The target was a DUF3263 domain-containing protein from Actinomycetota.

Target sequence: MVSVDDPATEASDLADREQRILAFERQWWKLEGSKEQAIRNEFGFSPTRYYQLLNGLVDRPEALAYDPMTVKRLRRLRANRRRQRTARQLGIQL

Starting antibody Fv, numbered sequentially along each chain: VH: QVQLQQPGAELVKPGASVKLSCKASGYTFTDHAINWVKQRPGQGLEWIGNIDPYDGDANYNERFKSKATLTVDTSSSTAYMQLSSLTSDDSAVYYCARLSVVTSGLDYWGQGTLVTVSA VL: EIVMTQAAPSVPVTPGESVSISCRSSKSLDGGVLGGLLYWFLQRPGQSPQLLIYRISNRASGVPDRFSGSGSGTAFTLRISRVEAEDVGVYYCLQGLESPRTFGAGTKLELK

Here is the predicted structure of the unmutated complex.
Amino acid sequence: MVSVDDPATEASDLADREQRILAFERQWWKLEGSKEQAIRNEFGFSPTRYYQLLNGLVDRPEALAYDPMTVKRLRRLRANRRRQRTARQLGIQL
Amino acid sequence: QVQLQQPGAELVKPGASVKLSCKASGYTFTDHAINWVKQRPGQGLEWIGNIDPYDGDANYNERFKSKATLTVDTSSSTAYMQLSSLTSDDSAVYYCARLSVVTSGLDYWGQGTLVTVSA
Amino acid sequence: EIVMTQAAPSVPVTPGESVSISCRSSKSLDGGVLGGLLYWFLQRPGQSPQLLIYRISNRASGVPDRFSGSGSGTAFTLRISRVEAEDVGVYYCLQGLESPRTFGAGTKLELK
């Protein structure tokens, strides 16, 4: 019998690391230095590792519930980048 | 429980190299950077560099970039630091320490390896 | 690179007293994305350093509440209320804002 308070992994809190990644995304623009250097200083991650984690995190429902403004902003930015990449790949002007 | 295990001592000759190990247990090795710190006898702490075990991305204090090389072996959950062209100035205790992804602090430290470079 | 200065190399203390240990940075540490990246460590005789305080004022897990940190900008303080015998050792501050990470020279706490 499964308790209502323990549905699978979706009932788990957003992990502390993931909360910190969202907090970092909310605030990094105030930084005078390189975002990539700040990622290394704060997390010890390579930028490749960091963006892999961020990209997966942005799609998760618990991330949206935790910080909806940041997640919605990040989703918009990603969609814009994908739209621009598609336009370049097609190379066709109307 | 999180542990970083280091050998207690290494005796080496001037001009040689030594490879110091730091074996991690009690956590997912690839989730936390490993930092290396030097402490000469009776002196303070000096940061050497760090490494992301996920992909081996290493960053060095410029003072050590020609002395130290950081690597990892993820299959054994072990970080390594090779010190080259050893001199008496390299005689020290060398610590590995884990970076917390929550606090950005060095939350767990190895017991340190005493490197003695004998003339 | 950021220079960390602990002006007092040692501080004698009687058990039960309160003491403050100072650390200053050559550059403001307020620029950290997630707060000031200033940390305090205790190295007891014959032991590895132990994290006491992270991000200026937060106690690490298992650290008694008689340890507290404060400060901003370039000036930081570790306060130890009701000093006990096990508090003897060398206290180091560390900045994590810029590479290379840099420690202060340490302040030795000694019982009188």

All structures and binding effects here are model predictions, and experiments might show something different.

The first candidate was VH Ser104Asp in CDR-H3. The serine hydrogen-bonded to target Arg20 and to both the side chain and backbone of Glu42. With aspartate there, predicted affinity decreased sharply, and the starting design remained the current lead. The model could not place this variant reliably, but a carboxylate beside Glu42 would plausibly be repelled.

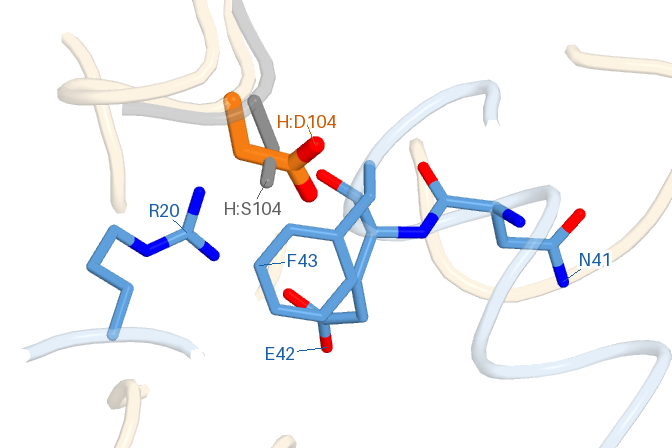
VH Ser104Asp overlaid on the earlier pose, with the old side chain gray, the new one orange, and target Arg20, Asn41, Glu42 and Phe43 blue. The close-ups each come from a single predicted structure, whose polar contacts are dashed; the discussion ignores those that don't recur across predictions.

Next came VH Val101Phe, in the same loop. The valine lay against target Arg17 and Phe45, and its backbone bonded to Arg20. When the binder carried phenylalanine, computed affinity held about steady, so valine stayed. The ring kept the Arg17 contact but lost Phe45. The backbone bond survived, which may explain the tolerance.

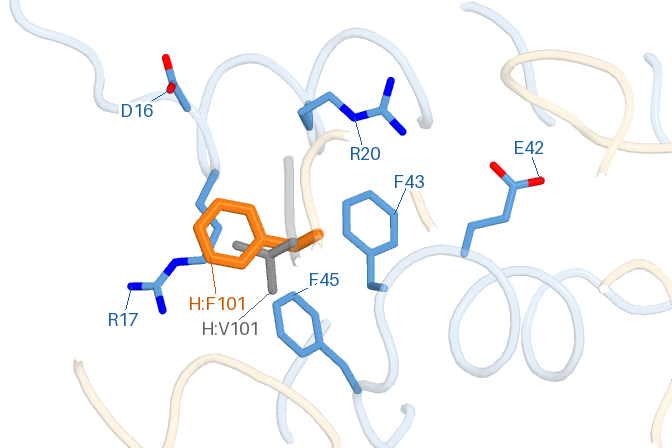
VH Val101Phe near target Arg17, Arg20 and Phe45.

VL Ser99Asp changed a CDR-L3 serine that only grazed target Gln37 and Asn41. This variant's predicted affinity rose, making it the current lead. The aspartate merely brushed Gln37, while VL Leu34 gained a backbone hydrogen bond to target Glu42 and VL Leu37 lost contact with that glutamate. The new side chain's own contacts did not explain the gain.

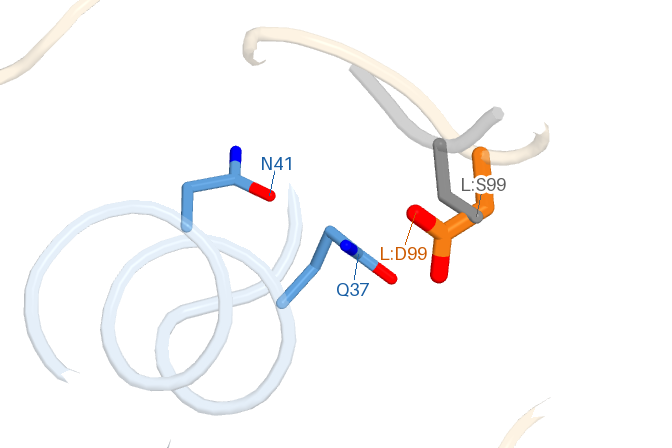
VL Ser99Asp beside target Gln37 and Asn41.

VH Asp57Ser replaced a CDR-H2 aspartate that formed a salt bridge with target Arg40 and rested against Ser46. With serine, modelled affinity rose, and the replacement was carried forward. Serine hardly touched Ser46, but Arg40 found new partners: a hydrogen bond from VH Asn50, packing from VH Asn59 and a salt bridge from VL Asp99. Giving up one ion pair apparently let the arginine settle into a better network spanning both chains.

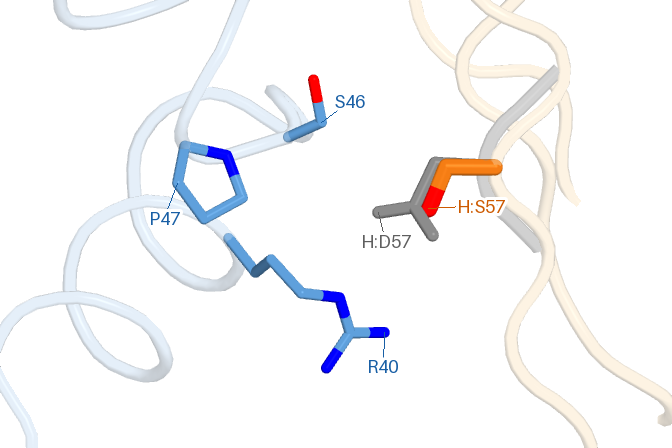
VH Asp57Ser with target Arg40, Ser46 and Pro47.

VL Arg55Ile, in CDR-L2, removed a positive charge sitting close to the likewise positive target Arg20. For this candidate, the model expected binding to fall steeply, and arginine was retained. Isoleucine scarcely reached Arg20. Elsewhere, VH Asn50 and Asn59 let go of target Arg40, and VH Ser104 lost its bond to the target's Glu42 side chain. Despite the apparent repulsion, the arginine may have supported the surrounding loops.

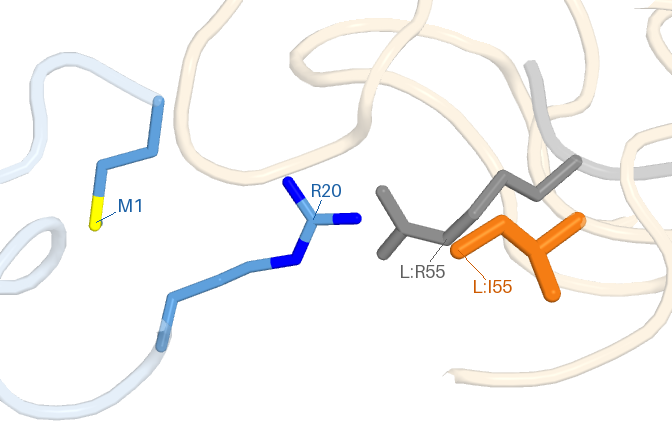
VL Arg55Ile with target Met1 and Arg20.

The next candidate combined VH Ser57Ala, VH Ser100Val and VL Ser61Asn. The VH serines, in CDR-H2 and CDR-H3, lightly touched target Ser46 and Glu42 respectively, while the CDR-L2 serine had no consistent contact. Predicted binding strength seemed far lower than for the current lead, and all three were dropped. No dependable complex emerged, and no single replacement could be blamed.

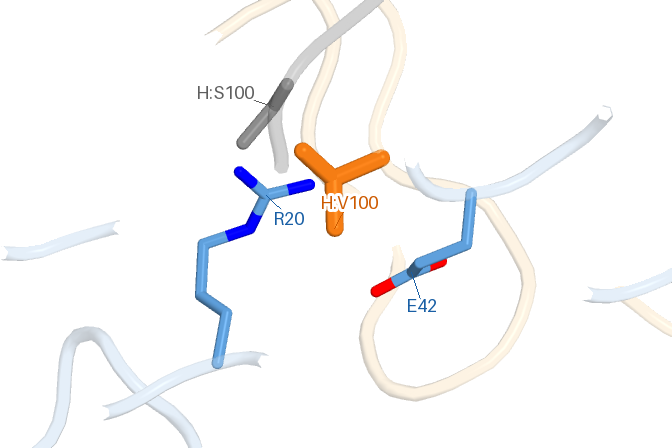
VH Ser100Val near target Arg20 and Glu42.

VL Val33Thr altered a CDR-L1 valine nestled against target Phe24, Gln27, Trp28 and Leu31, with its backbone bonded to Glu42. On switching to threonine, expected affinity decreased, so valine stayed. Threonine kept those contacts and added packing and a hydrogen bond to Glu42, but VH Ser104 lost its bond to that side chain, and VH Asn50 and Asn59 lost target Arg40. A hydroxyl probably suited this largely hydrophobic patch less well than a methyl.

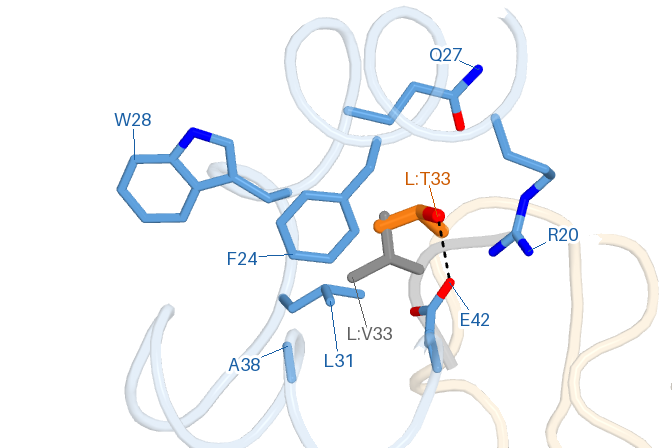
VL Val33Thr among target Phe24, Gln27, Trp28, Leu31 and Glu42.

VH Asp52Ser, VH Val102Lys and VL Gly35Pro were tried together. The CDR-H2 aspartate touched target Phe45 and hydrogen-bonded to Ser46, the CDR-H3 valine met target Asp16 and made a backbone bond to Arg20, and the CDR-L1 glycine skimmed target Glu42. When the binder carried all three, predicted affinity fell heavily, and none was kept. The binding geometry was uncertain. Lysine near the target's arginines, lost aspartate bonds or a proline-constrained loop could each have contributed.

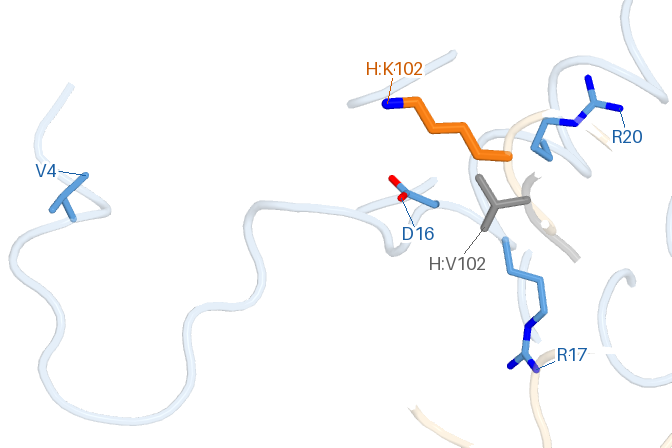
VH Val102Lys with target Val4, Asp16, Arg17 and Arg20.

VL Asp99Ser restored the original serine where aspartate now formed a salt bridge with target Arg40. This variant's computed affinity sank below the current lead's, so aspartate remained. Serine again only grazed target Gln37 and Asn41, and Arg40 lost VH Asn50 and Asn59 as well. That suggested the charge helped hold the whole network together.

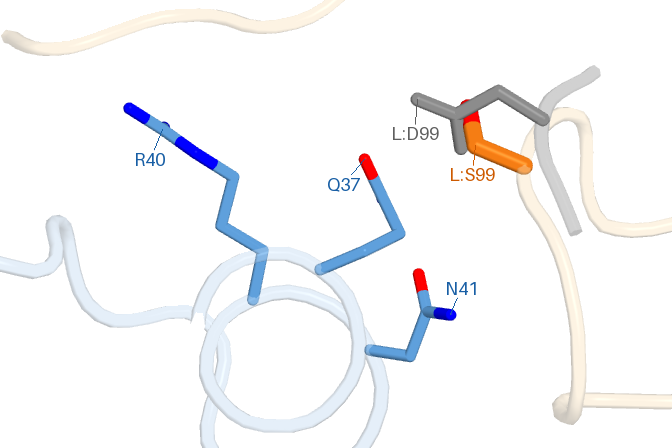
VL Asp99Ser beside target Gln37, Arg40 and Asn41.

VH Asn59Ser shortened a CDR-H2 side chain that leaned on target Arg40. With serine, modelled affinity fell, and the current lead stood. Serine made only glancing contact, and Arg40 lost both its hydrogen bond to VH Asn50 and its salt bridge to VL Asp99, which bonded instead to the target's Gly44 backbone and Gln37 respectively. The position probably needed enough bulk to keep the arginine in place.

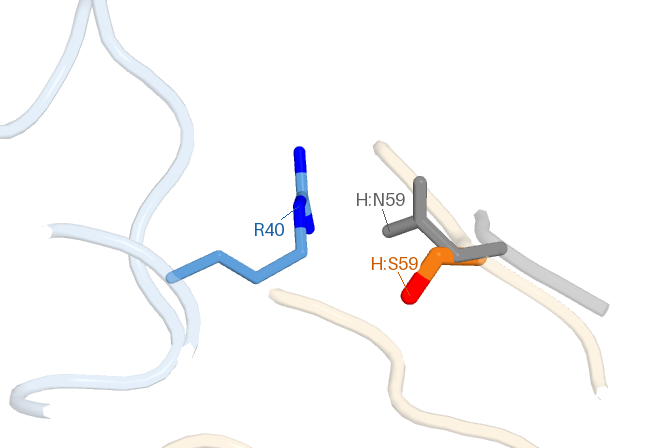
VH Asn59Ser next to target Arg40.

VH Ala33Asn enlarged a CDR-H1 alanine that sat against target Gly44. For this replacement, the model expected binding to fall, so alanine stayed. Asparagine kept the contact and added a hydrogen bond to the Gly44 backbone, but VH Asn50 lost its bond to target Arg40. The new bond apparently did not repay that disturbance.

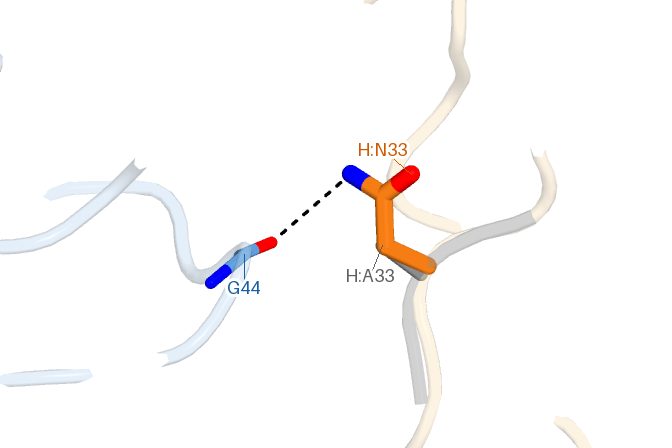
VH Ala33Asn next to target Gly44.

VL Gly32Ala added a methyl to a CDR-L1 glycine in faint contact with target Leu31 and Glu42. Predicted binding strength seemed lower than for the current lead, and glycine was retained. Alanine only brushed Glu42, while neighboring VL Val33 lost its backbone bond to that residue and VL Asp99 lost its salt bridge to target Arg40. Glycine may have allowed a loop shape that alanine disfavored.

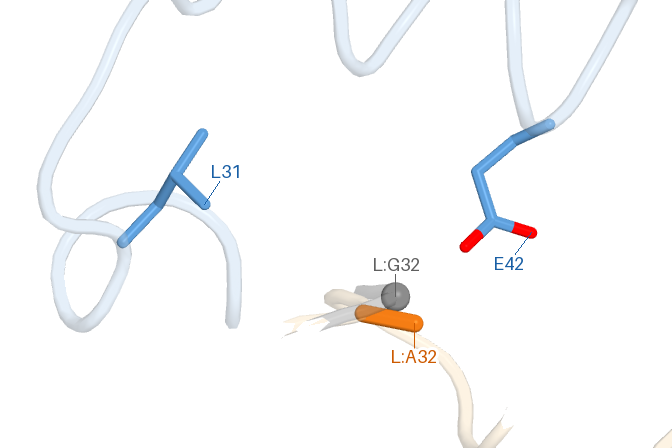
VL Gly32Ala near target Leu31 and Glu42.

VH Ser104Gly removed the CDR-H3 side chain at the position that hydrogen-bonded to target Arg20 and Glu42. With glycine in its place, expected affinity decreased greatly, so serine stayed. Glycine made none of those bonds and hardly reached Glu42. Together with the aspartate result, this pointed to a need for a small, neutral hydroxyl able to engage both opposite charges.

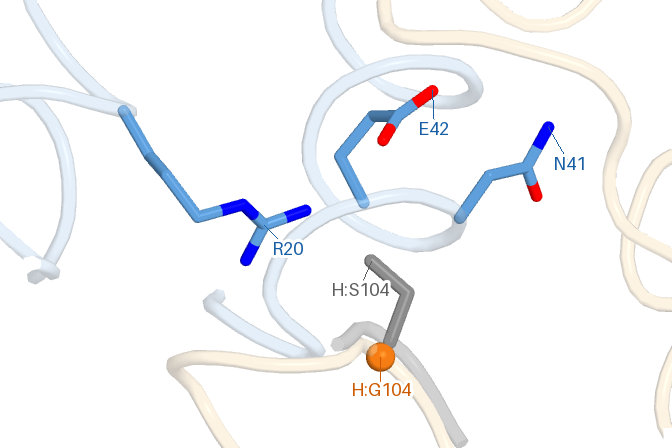
VH Ser104Gly with target Arg20, Asn41 and Glu42.

Another candidate combined VH Asn59Tyr, VL Leu37Gln and VL Arg101Tyr. The asparagine rested on target Arg40 and the CDR-L1 leucine on target Asn41, while the CDR-L3 arginine bonded to Asn41 but sat near the like charge of Arg40. When the binder carried all three, predicted affinity rose, and this became the current lead. VH Tyr59 still lay against Arg40, VL Gln37 hydrogen-bonded to target Glu42, and VL Tyr101 bonded to target Gln37 and Asn41 while packing against the latter. Added polar contacts and relief of repulsion plausibly helped, though no replacement was tested alone.

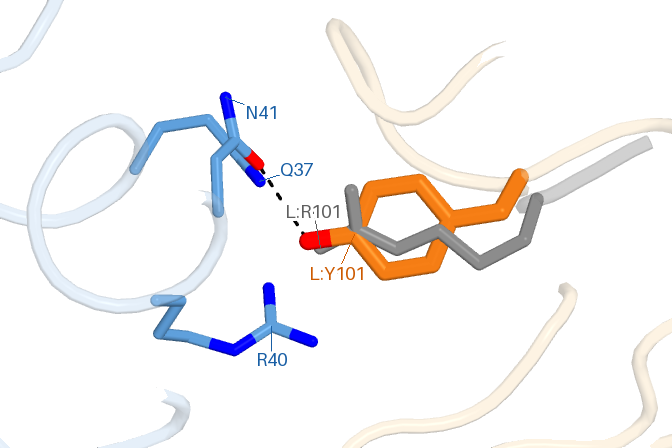
VL Arg101Tyr with target Gln37, Arg40 and Asn41.

VL Gly32Gln, Val33Ile and Tyr101Phe also came as a set. The glycine skimmed target Leu31 and Glu42, the valine covered the patch around target Phe24 and Trp28, and the tyrosine bonded to target Gln37 and Asn41. This variant's modelled affinity sank far below the current lead's, and it was discarded. No trustworthy structure was obtained. Lost glycine flexibility, crowding by isoleucine and the missing tyrosine hydroxyl were all possible causes.

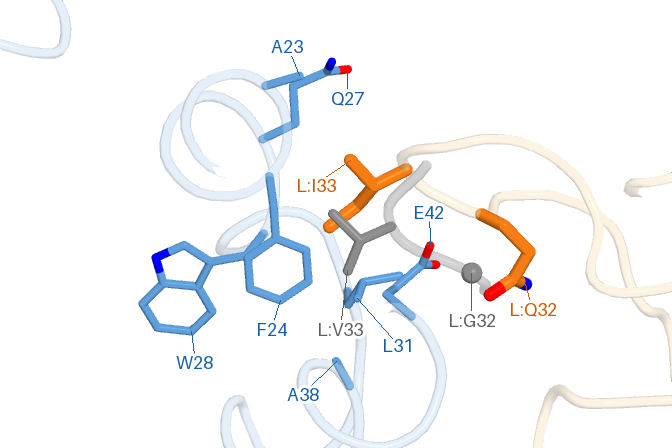
VL Val33Ile and Gly32Gln near target Phe24, Gln27, Trp28, Leu31 and Glu42.

The best design overall carried VH Asp57Ser and Asn59Tyr with VL Leu37Gln, Ser99Asp and Arg101Tyr. It was predicted to bind far better than the start, with a confidently modelled interface.

Final sequence: VH: QVQLQQPGAELVKPGASVKLSCKASGYTFTDHAINWVKQRPGQGLEWIGNIDPYDGSAYYNERFKSKATLTVDTSSSTAYMQLSSLTSDDSAVYYCARLSVVTSGLDYWGQGTLVTVSA VL: EIVMTQAAPSVPVTPGESVSISCRSSKSLDGGVLGGQLYWFLQRPGQSPQLLIYRISNRASGVPDRFSGSGSGTAFTLRISRVEAEDVGVYYCLQGLEDPYTFGAGTKLELK

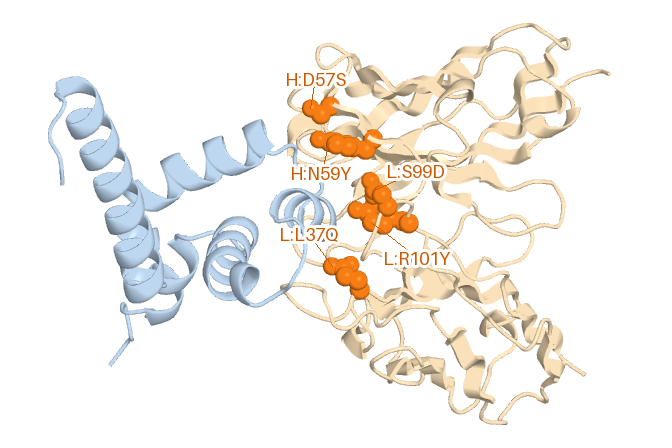
The whole final complex, with the target pale blue, the binder pale orange and side chains that differ from the start as orange spheres.

Taken together, the predictions favored surrounding target Arg40 with an acid at VL 99, asparagine at VH 50 and a side chain large enough to pack at VH 59, with serine in place of the competing acid at VH 57. They favored serine at VH 104 for target Arg20 and Glu42, and hydrophobic valine at VL 33, preceded by glycine, for the patch around target Phe24 and Trp28. Neutral hydrogen-bonding side chains at VL 37 and VL 101 suited target Glu42, Gln37 and Asn41, at least alongside VH Tyr59. VH Asp31 paired with target Arg17 and Arg49, and VH Tyr54 and Asp55 bonded to target Gln52 and Ser46, though none of the three was varied.

The predictions argued against an acid or glycine at VH 104, polar replacements at VH 33 or VL 33, and exchanging VL Arg55 for a hydrophobe just because its charge looked misplaced. An extra hydrogen bond was not favored when it came at the expense of the existing ones to target Arg40 and Glu42.